The target was the HigA family addiction module antidote protein from Actinomycetes.

Target sequence: MSNSSTITEKWEPVHPGEVRMEDFIKGFQITQHKLAVDIGVPPRRINEIVHGKRAITADTALCLGRYFQMDPQFWLN

Starting antibody Fv, with heavy (H:) and light (L:) chains each numbered sequentially: VH: QVQLVQSGAEVKKPGESLKISCKGSGYTFTDSDIGWVRQKPGKGLEWVGIITPGDSSTRYSPSFQGLVTFSADKSSSTAYLQWSSLQASDTAIYYCARAGKESIIKMLDVWGQGTTVTVSS VL: QSVLTQPPSASGTPGQRVTISCSGGSSNIGLLDVNWYQQLPATAPKLLIYNNNQRPSGVSDRFSGSKSGTSASLAISGLQSVDEADYFCAAADFKSFVLLFGGGTKLTVL

A model of the two together, with the target as the first chain:
Amino acid sequence: MSNSSTITEKWEPVHPGEVRMEDFIKGFQITQHKLAVDIGVPPRRINEIVHGKRAITADTALCLGRYFQMDPQFWLN
Amino acid sequence: QVQLVQSGAEVKKPGESLKISCKGSGYTFTDSDIGWVRQKPGKGLEWVGIITPGDSSTRYSPSFQGLVTFSADKSSSTAYLQWSSLQASDTAIYYCARAGKESIIKMLDVWGQGTTVTVSS
Amino acid sequence: QSVLTQPPSASGTPGQRVTISCSGGSSNIGLLDVNWYQQLPATAPKLLIYNNNQRPSGVSDRFSGSKSGTSASLAISGLQSVDEADYFCAAADFKSFVLLFGGGTKLTVL
């Protein structure tokens, strides 16, 4: 079964952190670096989350929830 | 203790410029954002935009982009809202308000008393 | 464009419980927290409720907030004549990235 290289996708499935976080960063007109500084995490962590190389932890989700004033569960789905 | 005090009422004619002020006290001015809110006579609240005095970054509501300018003077703890050319439709009360610490926008926890701007021939 | 919808008016008698609704969409109330502001006659707005259901210091526990789906509600128990004011809900919108205010509800205490 060789379906992954032949699948046509209407929407490119990406890691949720990549899609949602990047959309927030672009929409609020901030940078990955500013987000990292503002929530107190290393900039490399934000970069890795955006590129799908790192999962969002509960602690990071809580920081994002406070920063964007939203349910932190959004970041864990 | 925490206060935002705005400049006095203004009566202007169409085409004139105007700069109104909002002075913060009782907190570290650069630790919080300043939002601007318009209220036309008898109407509700409209978000004009926000300025971050610490780095001077600004975000404007699309309805106000290009129509107003925000600035801030850290040394005097004062934010400014400015028009280069007023129109009659700018007649309103303009509030400044402090946005909660360490959030990108959201809650406006301390409000100034408002500046009434009247633009008429 | 995205809007937050409130009834234009509400009323109650002293001691009654009154609710004020705020209806939005999936890109604002469905995703982001709701704040409420009270505007007494001829005064600046005052933060009444933040993060859906939190009260700032100095706000009576007669005021409570809640959120379900894309709707939020402000409840005022033990209604008093001093509660007569305009009430505005607010939430940021993820699609337009602006702060939205509801149209406001004028509360009359009969």

All structures and binding outcomes described here were computed, and none was measured.

## Variant 1

After H:I104M and H:I105K, the modelled interface was plausibly about as stable as before, and the starting design remained the current lead. Both CDR-H3 isoleucines had rested against target Phe28. H:Ile104 had also contacted target Tyr67 and Phe68, sharing a backbone hydrogen bond with the tyrosine. The variant could not be placed reliably on the target, so the contacts did not explain why these edits were tolerated.

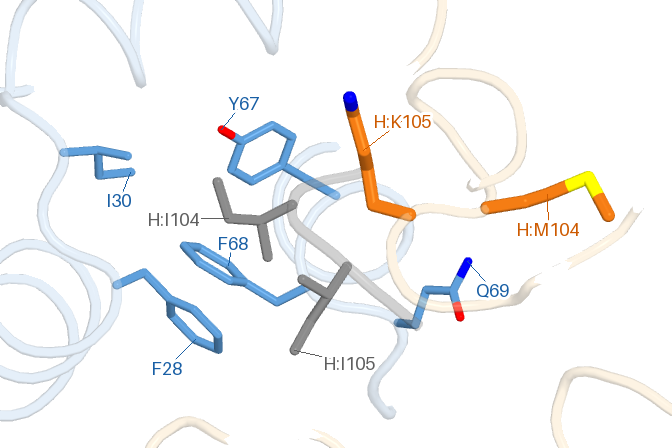
H:I104M and H:I105K are overlaid on the lead's pose, with old side chains in gray, new ones in orange, and target residues including Phe28, Tyr67 and Phe68 in blue. In every panel, a dashed line is a polar contact in that particular model; the description keeps to bonds found in a majority of the models.

## Variant 2

With H:S32D, H:I105F, H:K106L and L:F97H, predicted binding went down. H:Lys106 had donated hydrogen bonds to the backbone of target Tyr67 and Phe68, which a leucine side chain cannot do. H:Ile105 and L:Phe97 had both met target Phe28, whereas H:Ser32 had no steady contact. The lost hydrogen bonds were one possible cause, but the new pose was uncertain.

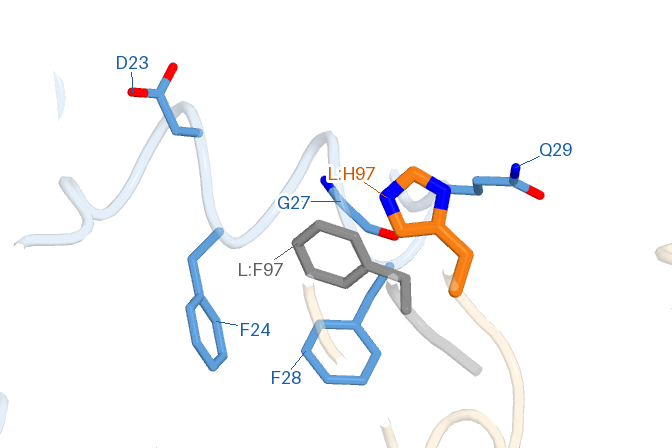
L:F97H is shown beside target Phe24, Gly27 and Phe28.

## Variant 3

For H:D55N, H:I104T, L:L31K and L:F97M, the computed change in binding was a decrease. H:Asp55 had only grazed target Lys34, but the other three residues had made largely nonpolar contacts, including those of L:Leu31 with target Met70 and Phe74. No dependable pose emerged, though polar threonine and charged lysine may have suited these hydrophobic surfaces poorly.

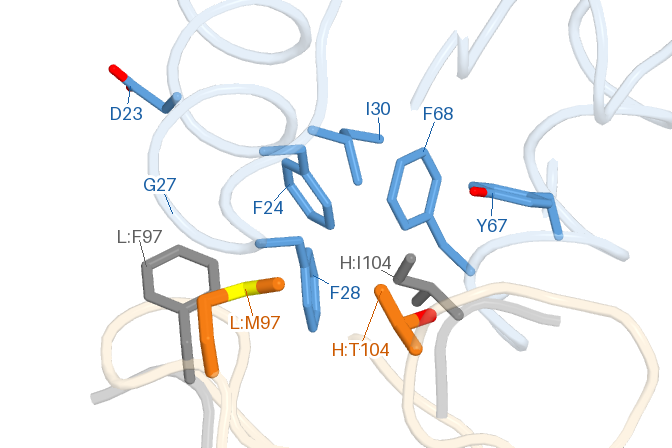
L:F97M and H:I104T are overlaid on the lead's pose near target Phe28, Tyr67 and Phe68.

## Variant 4

The edits H:I105F and H:K106I left the modelled interface plausibly less stable. They enlarged the side chain beside target Phe28 and removed the amine that had bonded to the backbone of target Tyr67 and Phe68. The new contacts were unresolved. As in variant 2, both positions changed together, so neither edit could be blamed alone.

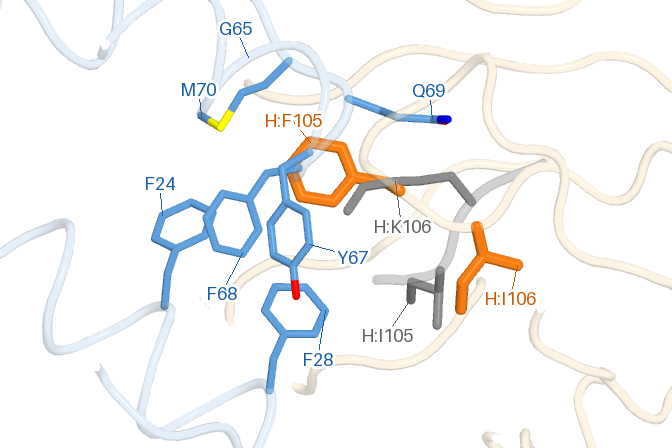
H:I105F and H:K106I are superimposed on the lead's pose beside target Phe28, Tyr67, Phe68 and Gln69.

## Variant 5

Predicted binding fell with H:D55Y, H:R59S, H:M107H and L:F97W. H:Arg59 and L:Phe97 had both lain against target Phe28, while the other two positions were peripheral. Shortening one neighbour of that ring and enlarging another may have spoiled the fit, although the model gave no trustworthy pose to confirm it.

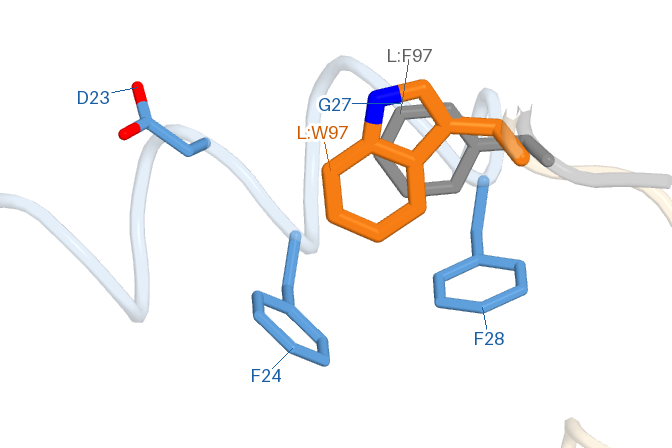
L:F97W is shown with target Asp23, Phe24, Gly27 and Phe28.

## Variant 6

The expected effect of H:R59N, L:L32A, L:D33A and L:F97L was a decrease in binding. In CDR-L1, L:Leu32 had contacted target Met70, and L:Asp33 had lain against target Gln69, bonding backbone to backbone. Alanine can keep such a bond but offers less surface for packing. The other edits altered two partners of target Phe28, and without a reliable pose the cause remained open.

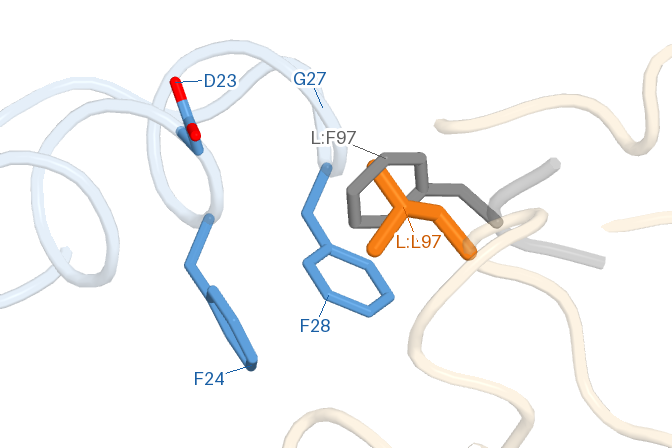
L:F97L appears next to target Phe24, Gly27 and Phe28.

## Variant 7

After H:D55S, L:L32V, L:D33S and L:F97R, the predicted interface was plausibly less stable. The side chains facing target Met70 and Gln69 became smaller, and a charged arginine replaced the ring that had covered target Gly27 and Phe28. Burying a charge without a partner is generally costly, but the pose was too uncertain to show whether that happened.

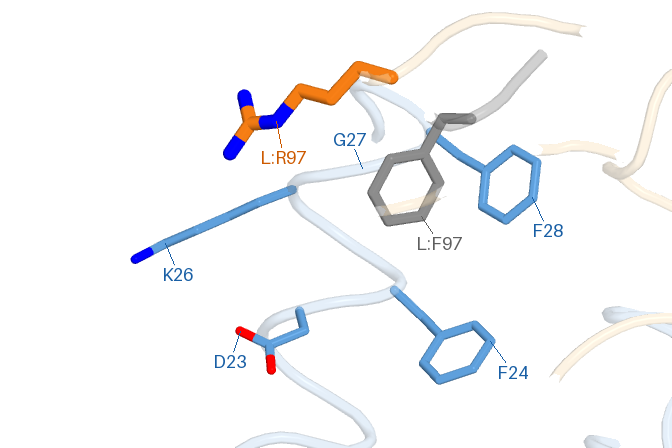
L:F97R is drawn with target Asp23, Lys26, Gly27 and Phe28.

## Variant 8

With H:M107I, L:L31F, L:F94S and L:F97L, computed binding went down. The two CDR-L3 phenylalanines had lain along one target helix, L:Phe94 against its Asp23 and Phe24, and L:Phe97 against its Gly27 and Phe28. Replacing both rings, one with a small polar serine, may have reduced hydrophobic contact. The new arrangement was unresolved, and the other two edits could also have contributed.

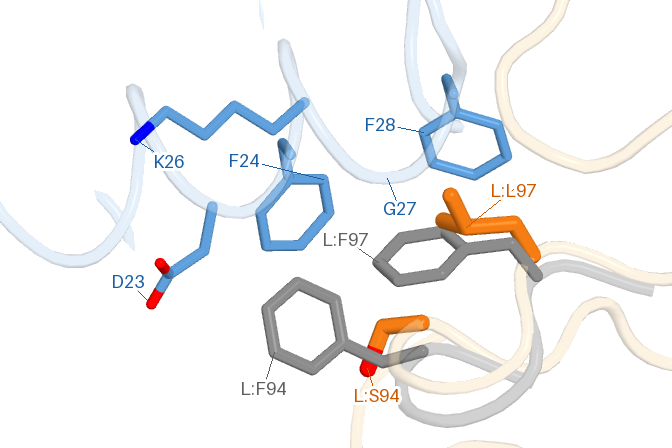
L:F97L and L:F94S are overlaid on the lead's pose near target Asp23, Phe24 and Phe28.

## Variant 9

For H:R59Y, H:S103T, H:I105V and L:F97M, the predicted change in binding was a decrease, so the starting design was still the current lead. Three partners of target Phe28 changed at once, along with H:Ser103, which had brushed target Arg66 and Tyr67. Several modest changes in shape may have added up, but no clear pose was available to explain the result.

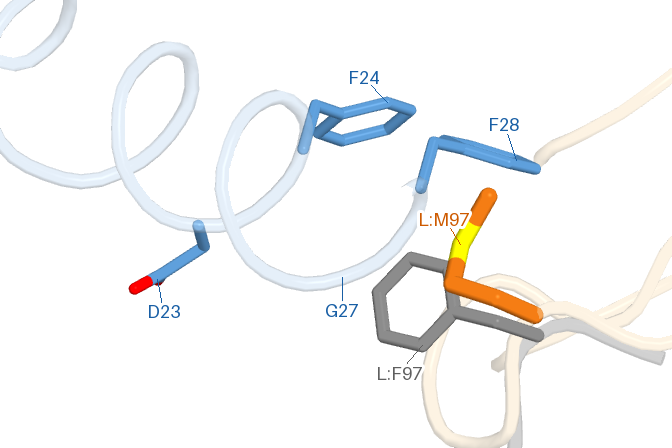
L:F97M is superimposed on the lead's pose beside target Phe24, Gly27 and Phe28.

## Variant 10

After H:D55E, H:T58P, H:K101S and H:S103G, the modelled interface was plausibly far more stable, and all four edits were carried forward in the current lead. Where serine had made only glancing contact, H:Gly103 formed a backbone hydrogen bond with target Tyr67. H:Glu55 stayed peripheral, and neither H:Pro58 nor H:Ser101 touched the target steadily.

The pose also shifted. H:Asp33 gained a salt bridge to target Lys34, and H:Glu102 gained a backbone hydrogen bond to target Arg66. H:Ile104 left target Phe28 and Tyr67 for Arg66, and H:Ile105 now bonded to the backbone of target Tyr67 in its place. Glycine's conformational freedom may have let CDR-H3 settle differently, but no single edit could be credited.

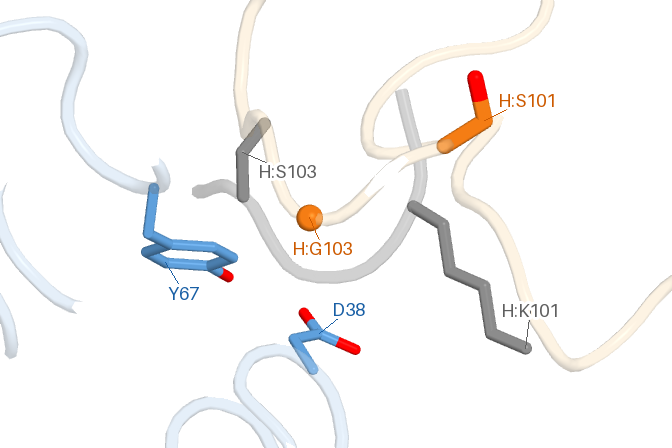
H:S103G and H:K101S are shown near target Asp38 and Tyr67, with the previous binder laid onto the new pose.

## Variant 11

With H:I105F and L:F94L, predicted binding went up, and this variant became the current lead. H:Phe105 kept the isoleucine's contacts with target Phe28, Ile30, Tyr67 and Phe68, as well as its backbone hydrogen bond. The larger ring may have filled this hydrophobic site more fully. L:Leu94 retained contact with target Phe24 and also reached Phe28, so either edit could have helped.

H:I105F had also appeared in variants 2 and 4, but before the pose shifted and alongside the loss of H:Lys106. Its value may therefore have depended on context.

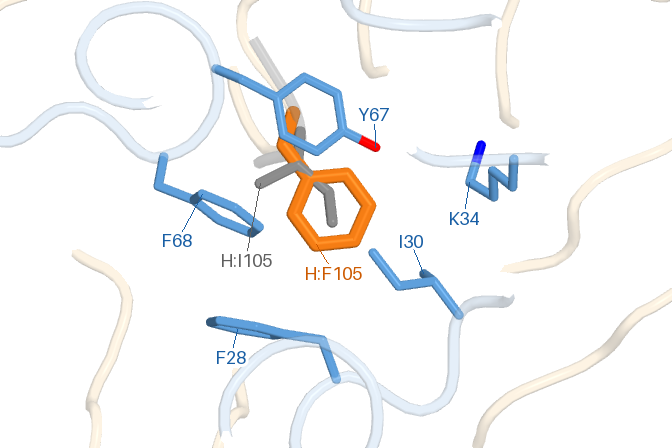
H:I105F is shown among target Phe28, Ile30, Tyr67 and Phe68.

## Variant 12

The computed effect of H:E102Q and L:F97L was a large decrease in binding. In the current lead, H:Glu102 held target Arg66 through both a backbone hydrogen bond and a salt bridge. Glutamine has a similar shape but lacks the charge for that bridge, and leucine offered target Gly27 and Phe28 less surface than phenylalanine. Either loss could have mattered, as the variant had no well-defined pose.

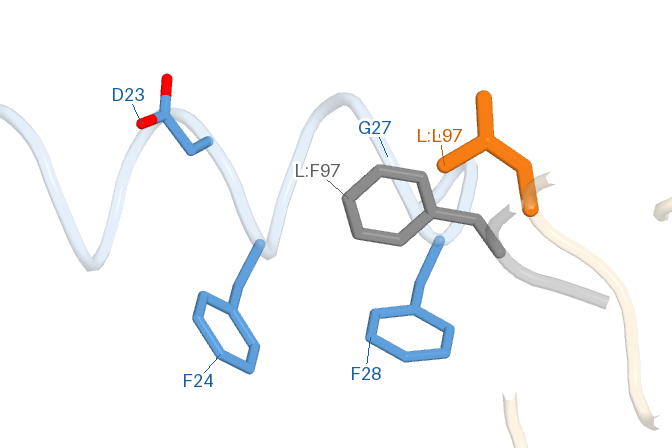
L:F97L is drawn beside target Phe24, Gly27 and Phe28.

## Variant 13

The edits H:E55L, H:E102W, H:F105E and L:D33N left the modelled interface plausibly far less stable. They removed the acid paired with target Arg66 and put an acid at the position facing target Phe28, Ile30, Tyr67 and Phe68. Both changes seemed chemically unfavorable, although the new contacts could not be established. The other edits affected a peripheral position and a partner of target Gln69.

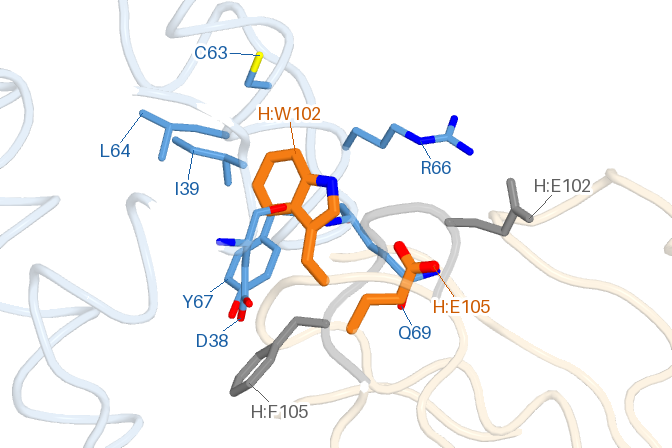
H:F105E and H:E102W are overlaid on the lead's pose near target Arg66, Tyr67 and Gln69.

## Variant 14

Predicted binding dropped steeply with H:D33E, H:R59Y, H:G103F and L:L31H. A bulky replacement for H:Gly103 may have disturbed its backbone bond with target Tyr67, and lengthening H:Asp33 may have misaligned the bridge to target Lys34. H:Arg59 had rested on target Gln29, close to the like charge of Lys34, while L:Leu31 had become marginal. No reliable pose distinguished these effects.

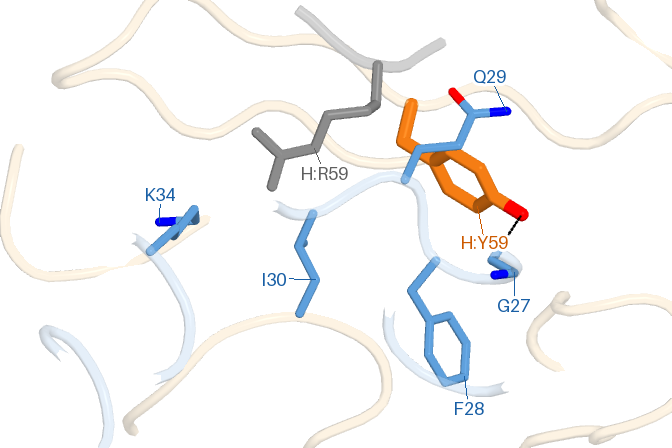
H:R59Y is shown with target Phe28, Gln29 and Lys34.

## Variant 15

For H:D33Y and L:F97L, the predicted change in binding was a large decrease. H:Tyr33 lay against target Ile30 and Lys34 and hydrogen-bonded to target Asp38 and Tyr67, but the salt bridge was gone. L:Leu97 touched target Gly27 without reaching Phe28, and H:Phe105 lost contact with target Phe68.

Elsewhere, H:Tyr60 gained a backbone hydrogen bond to target Gln29, and H:Arg59 no longer sat close to target Lys34. These gains apparently did not make up for the lost charge pairing and aromatic packing.

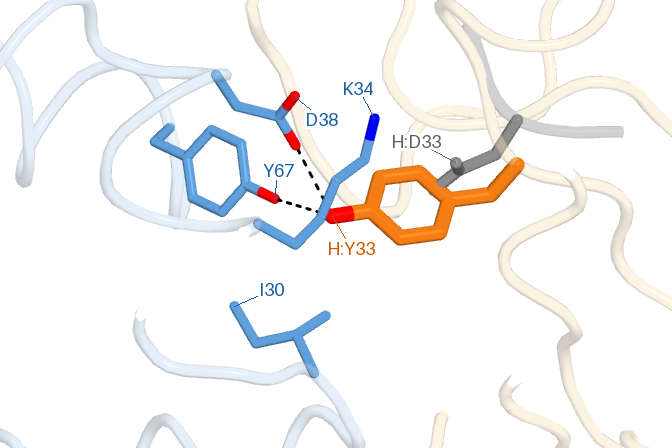
H:D33Y is drawn among target Ile30, Lys34, Asp38 and Tyr67.

## What the predictions favored

Variant 11 was the best design overall, with predicted binding far above that of the start and a moderately confident modelled interface. It carried H:D55E, H:T58P, H:K101S, H:S103G, H:I105F and L:F94L.

Final sequence: VH: QVQLVQSGAEVKKPGESLKISCKGSGYTFTDSDIGWVRQKPGKGLEWVGIITPGESSPRYSPSFQGLVTFSADKSSSTAYLQWSSLQASDTAIYYCARAGSEGIFKMLDVWGQGTTVTVSS VL: QSVLTQPPSASGTPGQRVTISCSGGSSNIGLLDVNWYQQLPATAPKLLIYNNNQRPSGVSDRFSGSKSGTSASLAISGLQSVDEADYFCAAADLKSFVLLFGGGTKLTVL

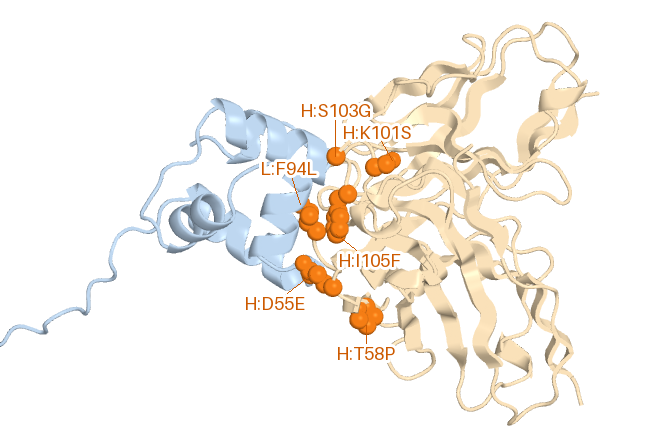
The whole final complex is shown with the target in pale blue, the binder in pale orange, and side chains that differ from the start as orange spheres.

The predictions favored hydrophobic side chains around target Phe28. H:Phe105 occupied the site that this ring formed with target Ile30, Tyr67 and Phe68, while L:Leu94 and L:Phe97 covered the adjoining helix surface. Around this core, they favored acids facing the target's basic residues, with H:Asp33 at Lys34 and H:Glu102 at Arg66. Backbone hydrogen bonds tied a small, flexible H:Gly103 and H:Phe105 to target Tyr67, and L:Asp33 to target Gln69, which also bonded to the polar L:Asn35 and L:Asn51.

The predictions argued against removing either salt bridge, placing an acid at H:105, adding bulk at H:103, or trimming L:Leu32 and L:Asp33. Every variant that replaced L:Phe97 was also predicted to bind less well. Because edits always came in groups, these preferences were inferences, but together they favored keeping the aromatic core covered and the charges beside it paired.